Substitutions in a minibinder against an Agrobacterium molybdate-binding protein

The target was the substrate-binding protein of a molybdate ABC transporter from Agrobacterium.

Target sequence: MAISKIRLMSTLGVLAPLRERILPEYERSRGISLDVMFNPTNVLADRVDAGERFDVIIAISDMVRGLANKGILSVRSICDLASTTVGLAKAAGSPGVTINSEQEFISCMLSARSIVFSQTGASGVFFRTLIERLGIAEQVLAKAKIIPQGLTAEHILTGEVEFAVQQMSELLAVSGVDVIGPFPAELNHTTIFTASAFAEQEDSEVVADFLEFITSNFARKSYLAGGLDVPGGVVGAGAV

Starting minibinder: MSEEEIKEKLYEMQFLLMNGEKDKFAERLMELTDEELKEFAKHKHEMYKAIAILKAAGYKSYNYSDGEYLVR

Here is the predicted structure of the unmutated complex.
């Protein structure tokens, strides 16, 4: 006898809370199987553009809303889950550093021996733009390790780099590193993670139940445990 | 519990996260009441800044529940 299955594609930004708590609890409590793909936003976009369809997508808000405007995703199913900002991590036990102001951030970037960031991920694209705007790109890029995919903070664990840049949720997904914190608010960028059903699943009761579960109080705790913000003041269609 | 006692508990919890002890952090977070969770969400960015300063000054942990508070 076949159990209902939900096919989910998701960005990496919510990987930890989904994989560690939310998805296992949903499967356990509902007896529904999940088939989950985690990829960077650009890979998700490419697959959808190539004609792939899933039941649910979780991605950055602009992508989800753009696909909904094209009729690929259900407009009425759109819900914001969590948000994050870009941050910095270092090796556990290495000397403490503050980045609480633009000046402290610039000093940290210039004095760093090496920095890793993502080539194509939203945090890496943002970081590259930021260091150009601050006038320090030449110095920072000269000592940068730029990775095509994966979690930047894992390269701290190998001893390859002193600092890692990524979304706060992605930095916190790596055990054993010290997360210094988000970039100064005046410099930073907020990424909102948003879910929707694919248009063909708009009327599916099981998909609607899943969307309700990933916006539940249990899910909210799970996002916060993963280092994400729960946007009570940043509301989509439904307040949390 | 007073508002001050809630903040002390939350700082202890946030220090765990920033030290890379995410499993202990998650355990504490999942046990929060709805009011404590609301306070955490409201103050977490302030706590990142404050704890980074404390860690730069050489403090390694914040042990409110043990009565030791800031530990070097």
């Amino acid at each position: 006898m076949a159990i209902s299955k939900i096919r989910l594609m998701s960005t990496l930004g919510v990987l930890a809370p989904l994989r560690e708590r939310i998805l296992p609890e949903y499967e356990r409590s509902r007896g529904i199987s999940l088939d989950v793909m985690f990829n960077p936003t650009n890979v998700l976009a490419d697959r959808v553009d190539a004609g792939e369809r899933f039941d649910v997508i979780i991605a950055i808000s602009d992508m989800v809303r753009g696909l909904a405007n094209k009729g690929i995703l259900s407009v009425r199913s759109i819900c914001d889950l969590a948000s994050t900002t870009v941050g910095l991590a270092k090796a556990a036990g290495s000397p403490g550093v503050t980045i609480n102001s633009e000046q402290e951030f610039i000093s940290c970037m210039l004095s760093a021996r090496s920095i890793v960031f993502s080539q194509t991920g939203a945090s890496g694209v943002f970081f590259r733009t930021l260091i150009e705007r601050l006038g320090i790109a030449e110095q920072v890029l000269a000592k940068a390790k730029i990775i095509p995919q994966g979690l930047t903070a894992e390269h701290i664990l190998t001893g390859e780099v002193e600092f890692a840049v990524q979304q706060m949720s992605e930095l916190l997904a790596v055990s054993g590193v010290d997360v210094i914190g988000p970039f100064p608010a005046e410099l930073n960028h907020t990424t909102i993670f948003t879910a929707s059903a694919f248009a063909e699943q708009e009327d599916s009761e099981v998909v609607a139940d899943f969307l309700e579960f990933i916006t539940s109080n249990f899910a909210r705790k799970s996002y916060l445990a993963g280092g994400l913000d729960v946007p009570g003041g940043v509301v989509g269609a439904g307040a949390v | 519990m007073s508002e001050e006692e809630i903040k002390e508990k939350l700082y202890e919890m946030q220090f765990l996260l920033m030290n890379g002890e995410k499993d202990k952090f998650a355990e504490r977070l999942m046990e929060l009441t709805d009011e404590e969770l609301k306070e955490f969400a409201k103050h977490k960015h302030e706590m990142y800044k404050a704890i980074a300063i404390l860690k730069a000054a050489g403090y390694k942990s914040y042990n409110y529940s043990d009565g030791e508070y800031l530990v070097r």

All structures and effects described here came from computation, and none was measured in an experiment.

The first candidate, M18F/K44W/A52L, ranked far worse than the starting design. The binder's Lys44, in helix 3, had formed a salt bridge with target Asp229 and a hydrogen bond to the backbone of target Leu228, while the other replaced residues only grazed the surface. Tryptophan cannot supply that charge, a plausible cause, but the model could not place this binder reliably.

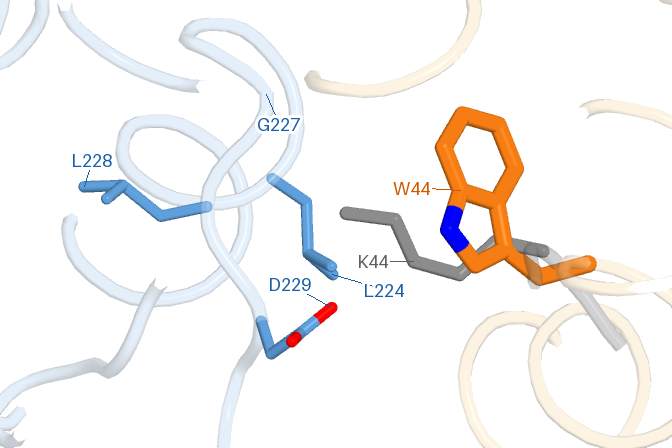
K44W overlaid on the earlier pose near target Leu228 and Asp229, with the old side chain gray, the new one orange and target residues blue. Dashes in these pictures mark polar contacts in a single prediction; only those that persist from model to model count as bonds in the text.

F25Y/V71M was predicted to be beneficial and became the parent sequence. In binder helix 2, Phe25 had rested against target Ala225. Tyrosine kept an aromatic ring, now against target Leu224, and added a hydroxyl that could account for a new hydrogen bond to that residue's backbone. Position 71 had no lasting contact before or after, so the tyrosine was the likelier contributor.

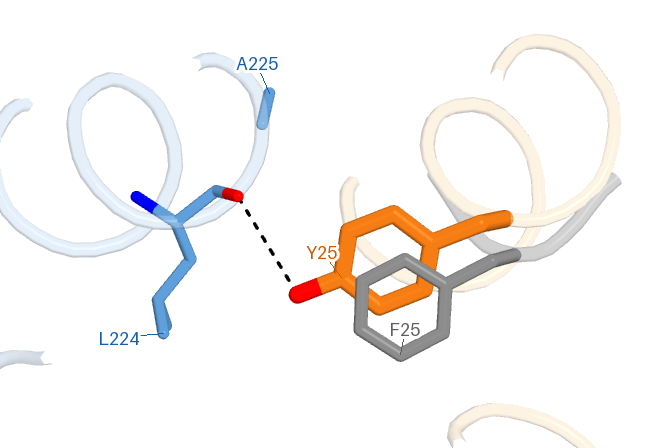
F25Y beside target Leu224 and Ala225.

The calculation strongly disfavored E31H/K44N/K49R, and no dependable complex emerged. Asparagine is short and uncharged, a poor stand-in for binder Lys44 in its bridge to target Asp229. However, the candidate also replaced Lys49, which had lain against target Asn100, and the peripheral Glu31, so the cause could not be isolated.

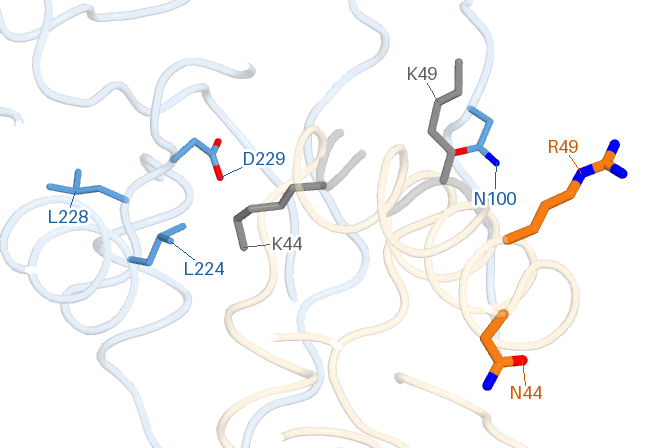
K49R and K44N overlaid on the earlier pose, with target Asn100, Leu224, Leu228 and Asp229.

L37F/K42R/K44E ranked far worse too, and the binder docked differently. Its Phe37 reached target Arg220 and Leu224 as well as Asn217 and Lys221, which leucine had already touched, while Arg42 held no contact. Glu44 lost the salt bridge to target Asp229. Placing an acid opposite another acid probably outweighed any benefit from the larger ring.

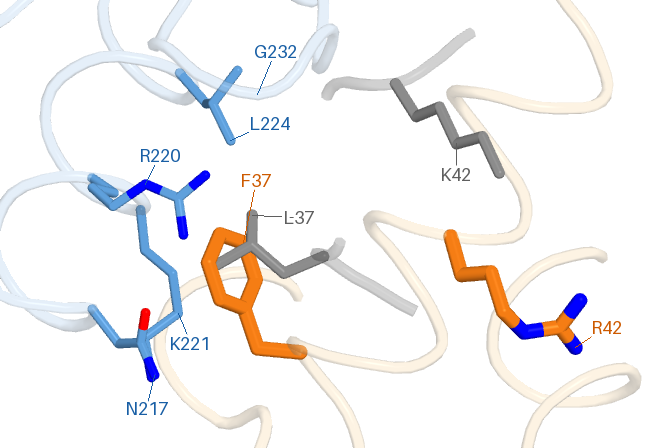
L37F and K42R with target Asn217, Arg220, Lys221, Leu224 and Gly232.

By the model, M18F/K44A was less likely to bind than the parent sequence. Binder Ala44 reached neither Asp229 nor Leu224 on the target, and Phe18, in helix 1, lost the backbone hydrogen bond that methionine had made with target Val179. Binder His45 gained a contact with target Pro182, but the hydrogen bonds from binder Tyr25 and Lys49 disappeared, suggesting a wider loosening.

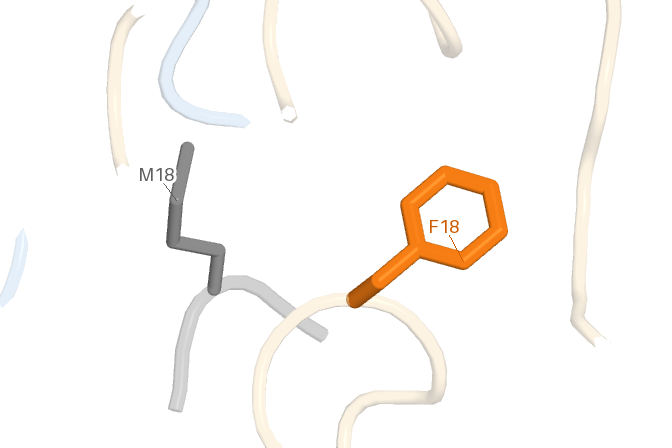
M18F, with the old binder overlaid on the new pose and no target residue near enough to draw.

L17A/L29I/N63T ranked better and was carried forward. Binder Ile29 covered the same target residues as leucine had (Lys221, Leu224 and Ala225), and position 63 stayed off the interface. Ala17 gave up most of leucine's contact with target Leu172, and Tyr25 eased away from target Leu224. In exchange, binder Gly20 formed backbone hydrogen bonds with target Gly176 and Val177, and Lys22 bonded to the backbone of target Ala173. The smaller residue at 17 may have let this loop settle closer.

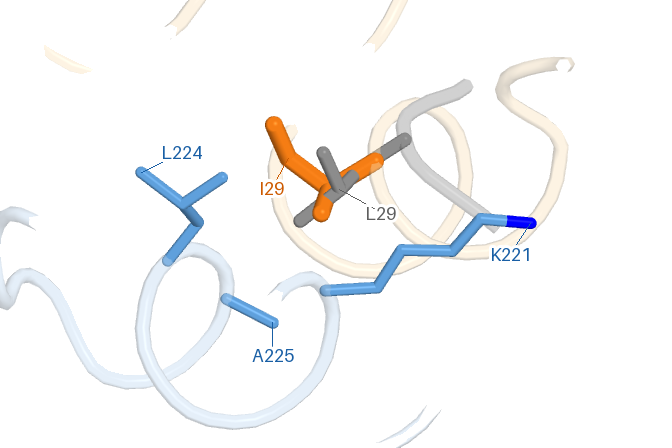
L29I against target Lys221, Leu224 and Ala225.

E12K/K22M/L32M was predicted to be neutral, so the parent sequence stayed. Binder Met22 traded lysine's hydrogen bond and contact with target Ala173 for a nonpolar contact with Leu172. Met32 kept its hydrogen bond to target Lys221, which used the binder's backbone and so needed no particular side chain. Position 12 remained out of contact.

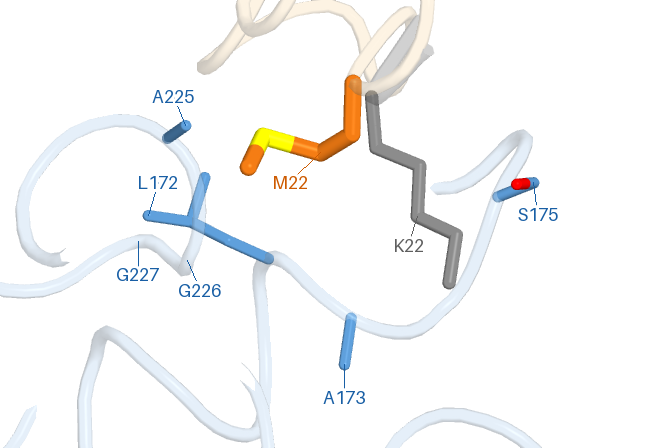
K22M near target Leu172, Ala173 and Ser175.

With E8M/K22M/T63D, the ranking again hardly moved, and the candidate was not kept. Binder positions 8 and 63 did not engage the target, and Met22 made the same switch from target Ala173 to Leu172. The lysine's hydrogen bond therefore appeared dispensable, at least with a long nonpolar replacement.

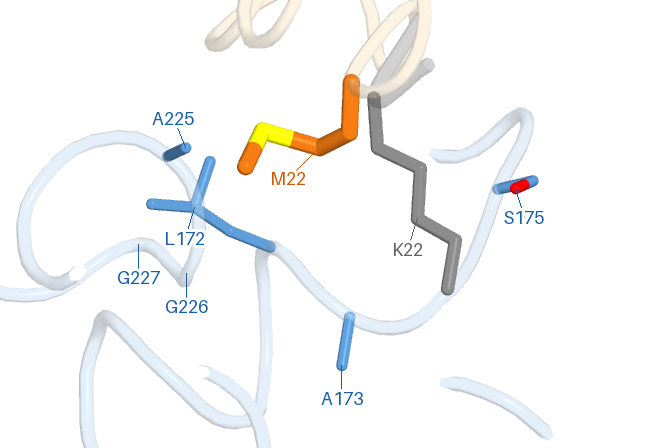
K22M with target Leu172, Ala173 and Ala225.

N19I/G20Q/L37N was predicted to be strongly deleterious, leaving no trustworthy binding arrangement. Binder Asn19 had only brushed the target, but Gly20 had paired with the backbone of target Gly176 and Val177. Glycine can adopt loop conformations that glutamine finds costly. Asparagine at 37 also put a polar group where leucine had leaned on target Asn217 and Lys221. Either could have contributed.

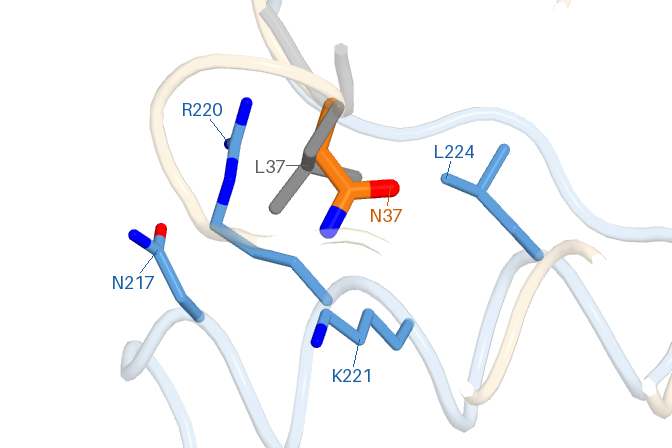
L37N overlaid on the earlier pose, with target Asn217, Arg220, Lys221 and Leu224.

The model rated G20N/I29E/E39D much less likely to bind and could not settle on a complex. The loop glycine was again replaced, and a charge took the place of binder Ile29 against target Leu224, Ala225 and Lys221. Burying an acid on that largely nonpolar patch would be expected to cost a good deal. Binder Glu39 had made no lasting contact.

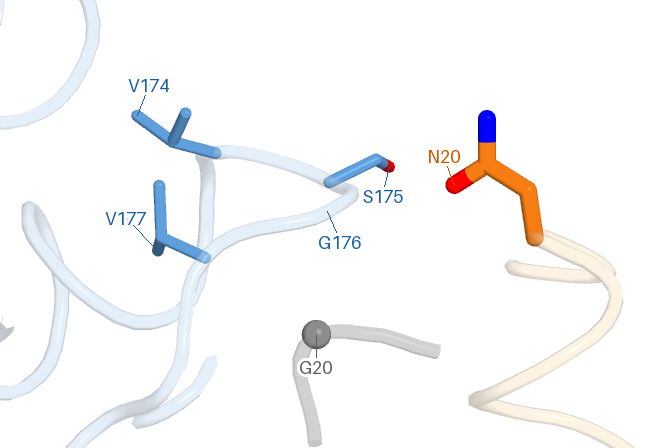
G20N overlaid on the earlier pose, beside target Val174, Ser175, Gly176 and Val177.

E39V/K42A/S65E ranked level with the parent sequence and was set aside. None of the replaced binder residues had held a stable contact, and afterwards only Ala42 skimmed target Gly232. These positions seemed tolerant of changes in charge.

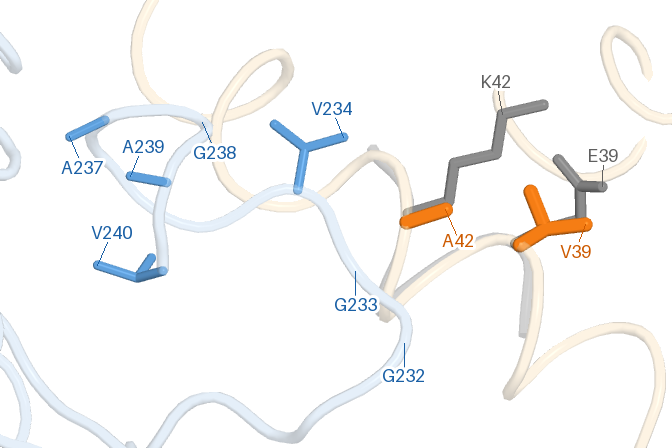
K42A and E39V near the target stretch from Gly232 to Val240.

The calculation favored M30W/K38Y/D66A, which became the parent sequence. Binder Trp30 lost methionine's backbone hydrogen bond to target Lys221, but kept its contacts with Arg21, Phe218 and Lys221 and extended to Ser222. A broad ring suits both a phenylalanine neighbor and the long stems of basic side chains. Binder Tyr38 met target Val234, which lysine had not, while Ala66 made no contact. Binder Tyr48 also gained a hydrogen bond to target Asp229, and Tyr25 returned to target Leu224.

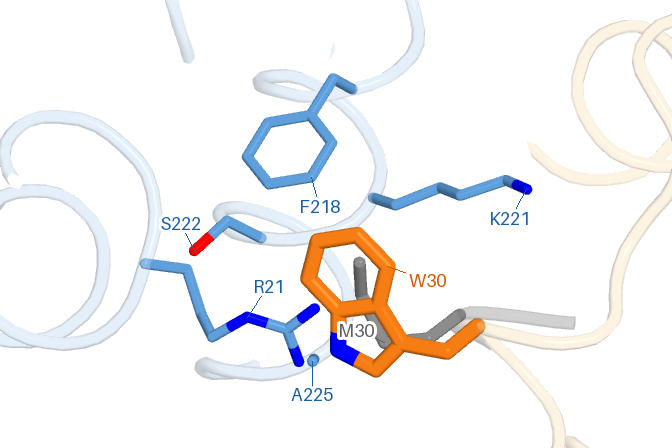
M30W among target Arg21, Phe218, Lys221, Ser222 and Ala225.

W30M/A50G ranked worse. Restoring methionine to the binder removed the contact with target Ser222, which supported a role for tryptophan in the previous gain. Position 50 did not touch the target, but glycine there may have weakened helix 3 and shared in the loss.

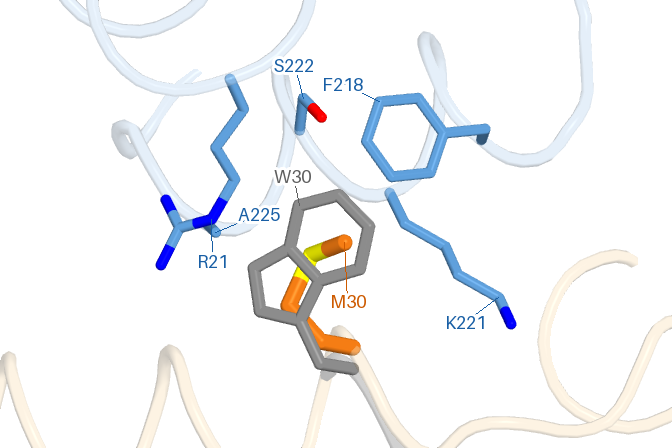
W30M with target Arg21, Phe218, Lys221, Ser222 and Ala225.

K22E/Y48S/I53L was heavily disfavored by the calculation. Binder Tyr48 had covered target Met168 and Pro182 while hydrogen bonding to Asp229, and the much smaller serine did none of this. Binder Glu22 left target Ala173, and Leu53 lost an already faint contact. The backbone pairing of binder Gly20 and the bond from Lys44 to target Leu228 also vanished, so the damage spread beyond the substituted sites.

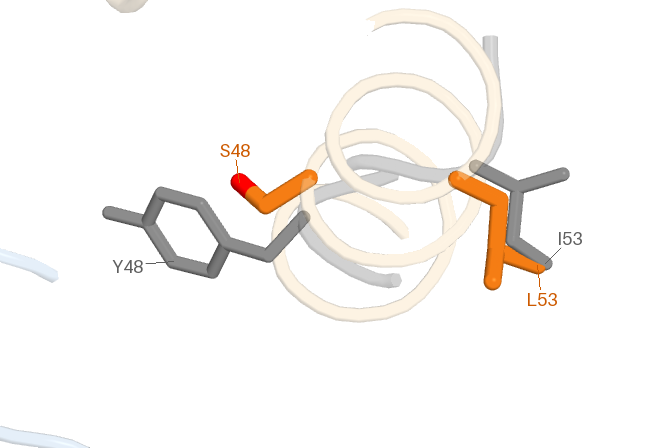
Y48S and I53L, with the old binder overlaid on the new pose and no target residue near enough to draw.

A26E/I29L/L32E was predicted to be highly deleterious, and the binder could not be positioned with confidence. Leucine at 29 had been accommodated in earlier designs, so the glutamates were more suspect. One put a bulky charge where binder Ala26 had just reached target Ala225. The other replaced Leu32, whose side chain may have supported the loop that bonded to target Lys221.

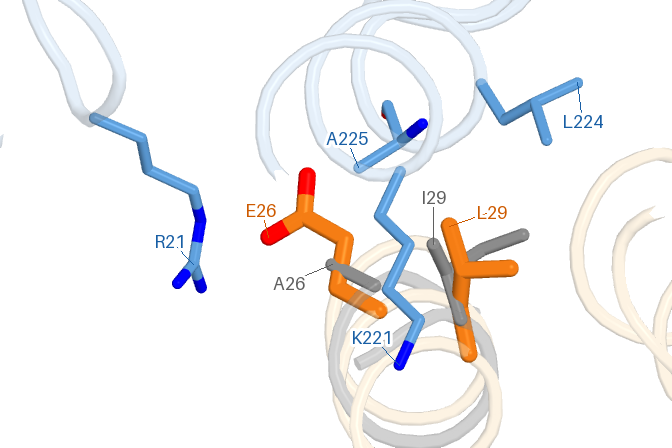
I29L and A26E near target Arg21, Lys221, Leu224 and Ala225.

W30D/L37Y/Y48S ranked far below the parent sequence. Binder Asp30 formed a salt bridge with target Arg21, and Tyr37 a hydrogen bond with target Arg220. Yet the broad tryptophan contact was gone, Ser48 scarcely reached target Pro182, and hydrogen bonds from binder Asp34, Lys44 and Lys49 were lost. The new polar pairs apparently could not make up for the missing aromatic surfaces.

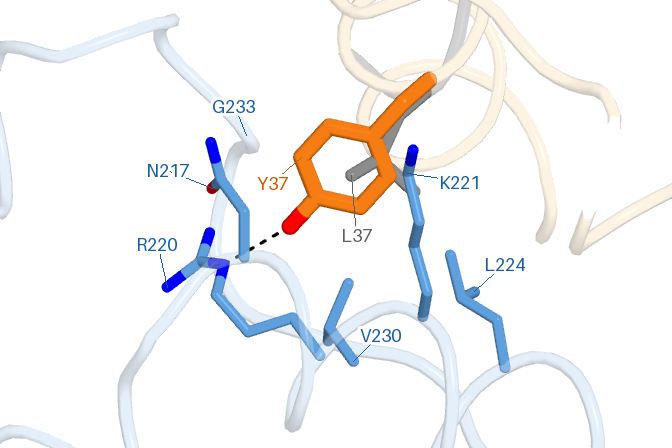
L37Y with target Asn217, Arg220, Lys221 and Leu224.

The best design overall came from M30W/K38Y/D66A and also carried F25Y/V71M and L17A/L29I/N63T. It ranked far better than the start, with a confidently predicted interface.

Final minibinder: MSEEEIKEKLYEMQFLAMNGEKDKYAERIWELTDEELYEFAKHKHEMYKAIAILKAAGYKSYTYSAGEYLMR

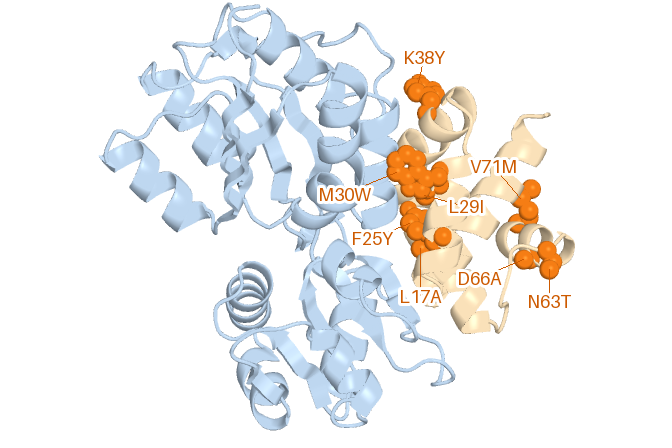
The final complex, with the target pale blue, the binder pale orange and side chains that differ from the start as orange spheres.

The predictions favor a binder that covers the target helix from Asn217 to Ala225 with nonpolar and aromatic side chains: tyrosine at binder position 25, isoleucine or leucine at 29, tryptophan at 30, leucine at 37 and phenylalanine at 40. At target Asp229, they favor binder Lys44 for its charge and Tyr48 for its hydroxyl, with that ring resting on target Met168 and Pro182. Binder Gly20, with a small residue at 17, suits backbone pairing with target Gly176 and Val177. Around the edges, binder Tyr38 meets target Val234, Asp34 bonds to Asn217, Lys49 to Asn100 and Lys55 to Asp178.

The calculations argue against replacing binder Lys44 or Gly20, shrinking Tyr48, or putting acids at positions 26, 29, 30 and 32, although each of these was tried only alongside other substitutions. They leave more freedom at positions away from the target, such as 8, 12, 39, 63 and 65.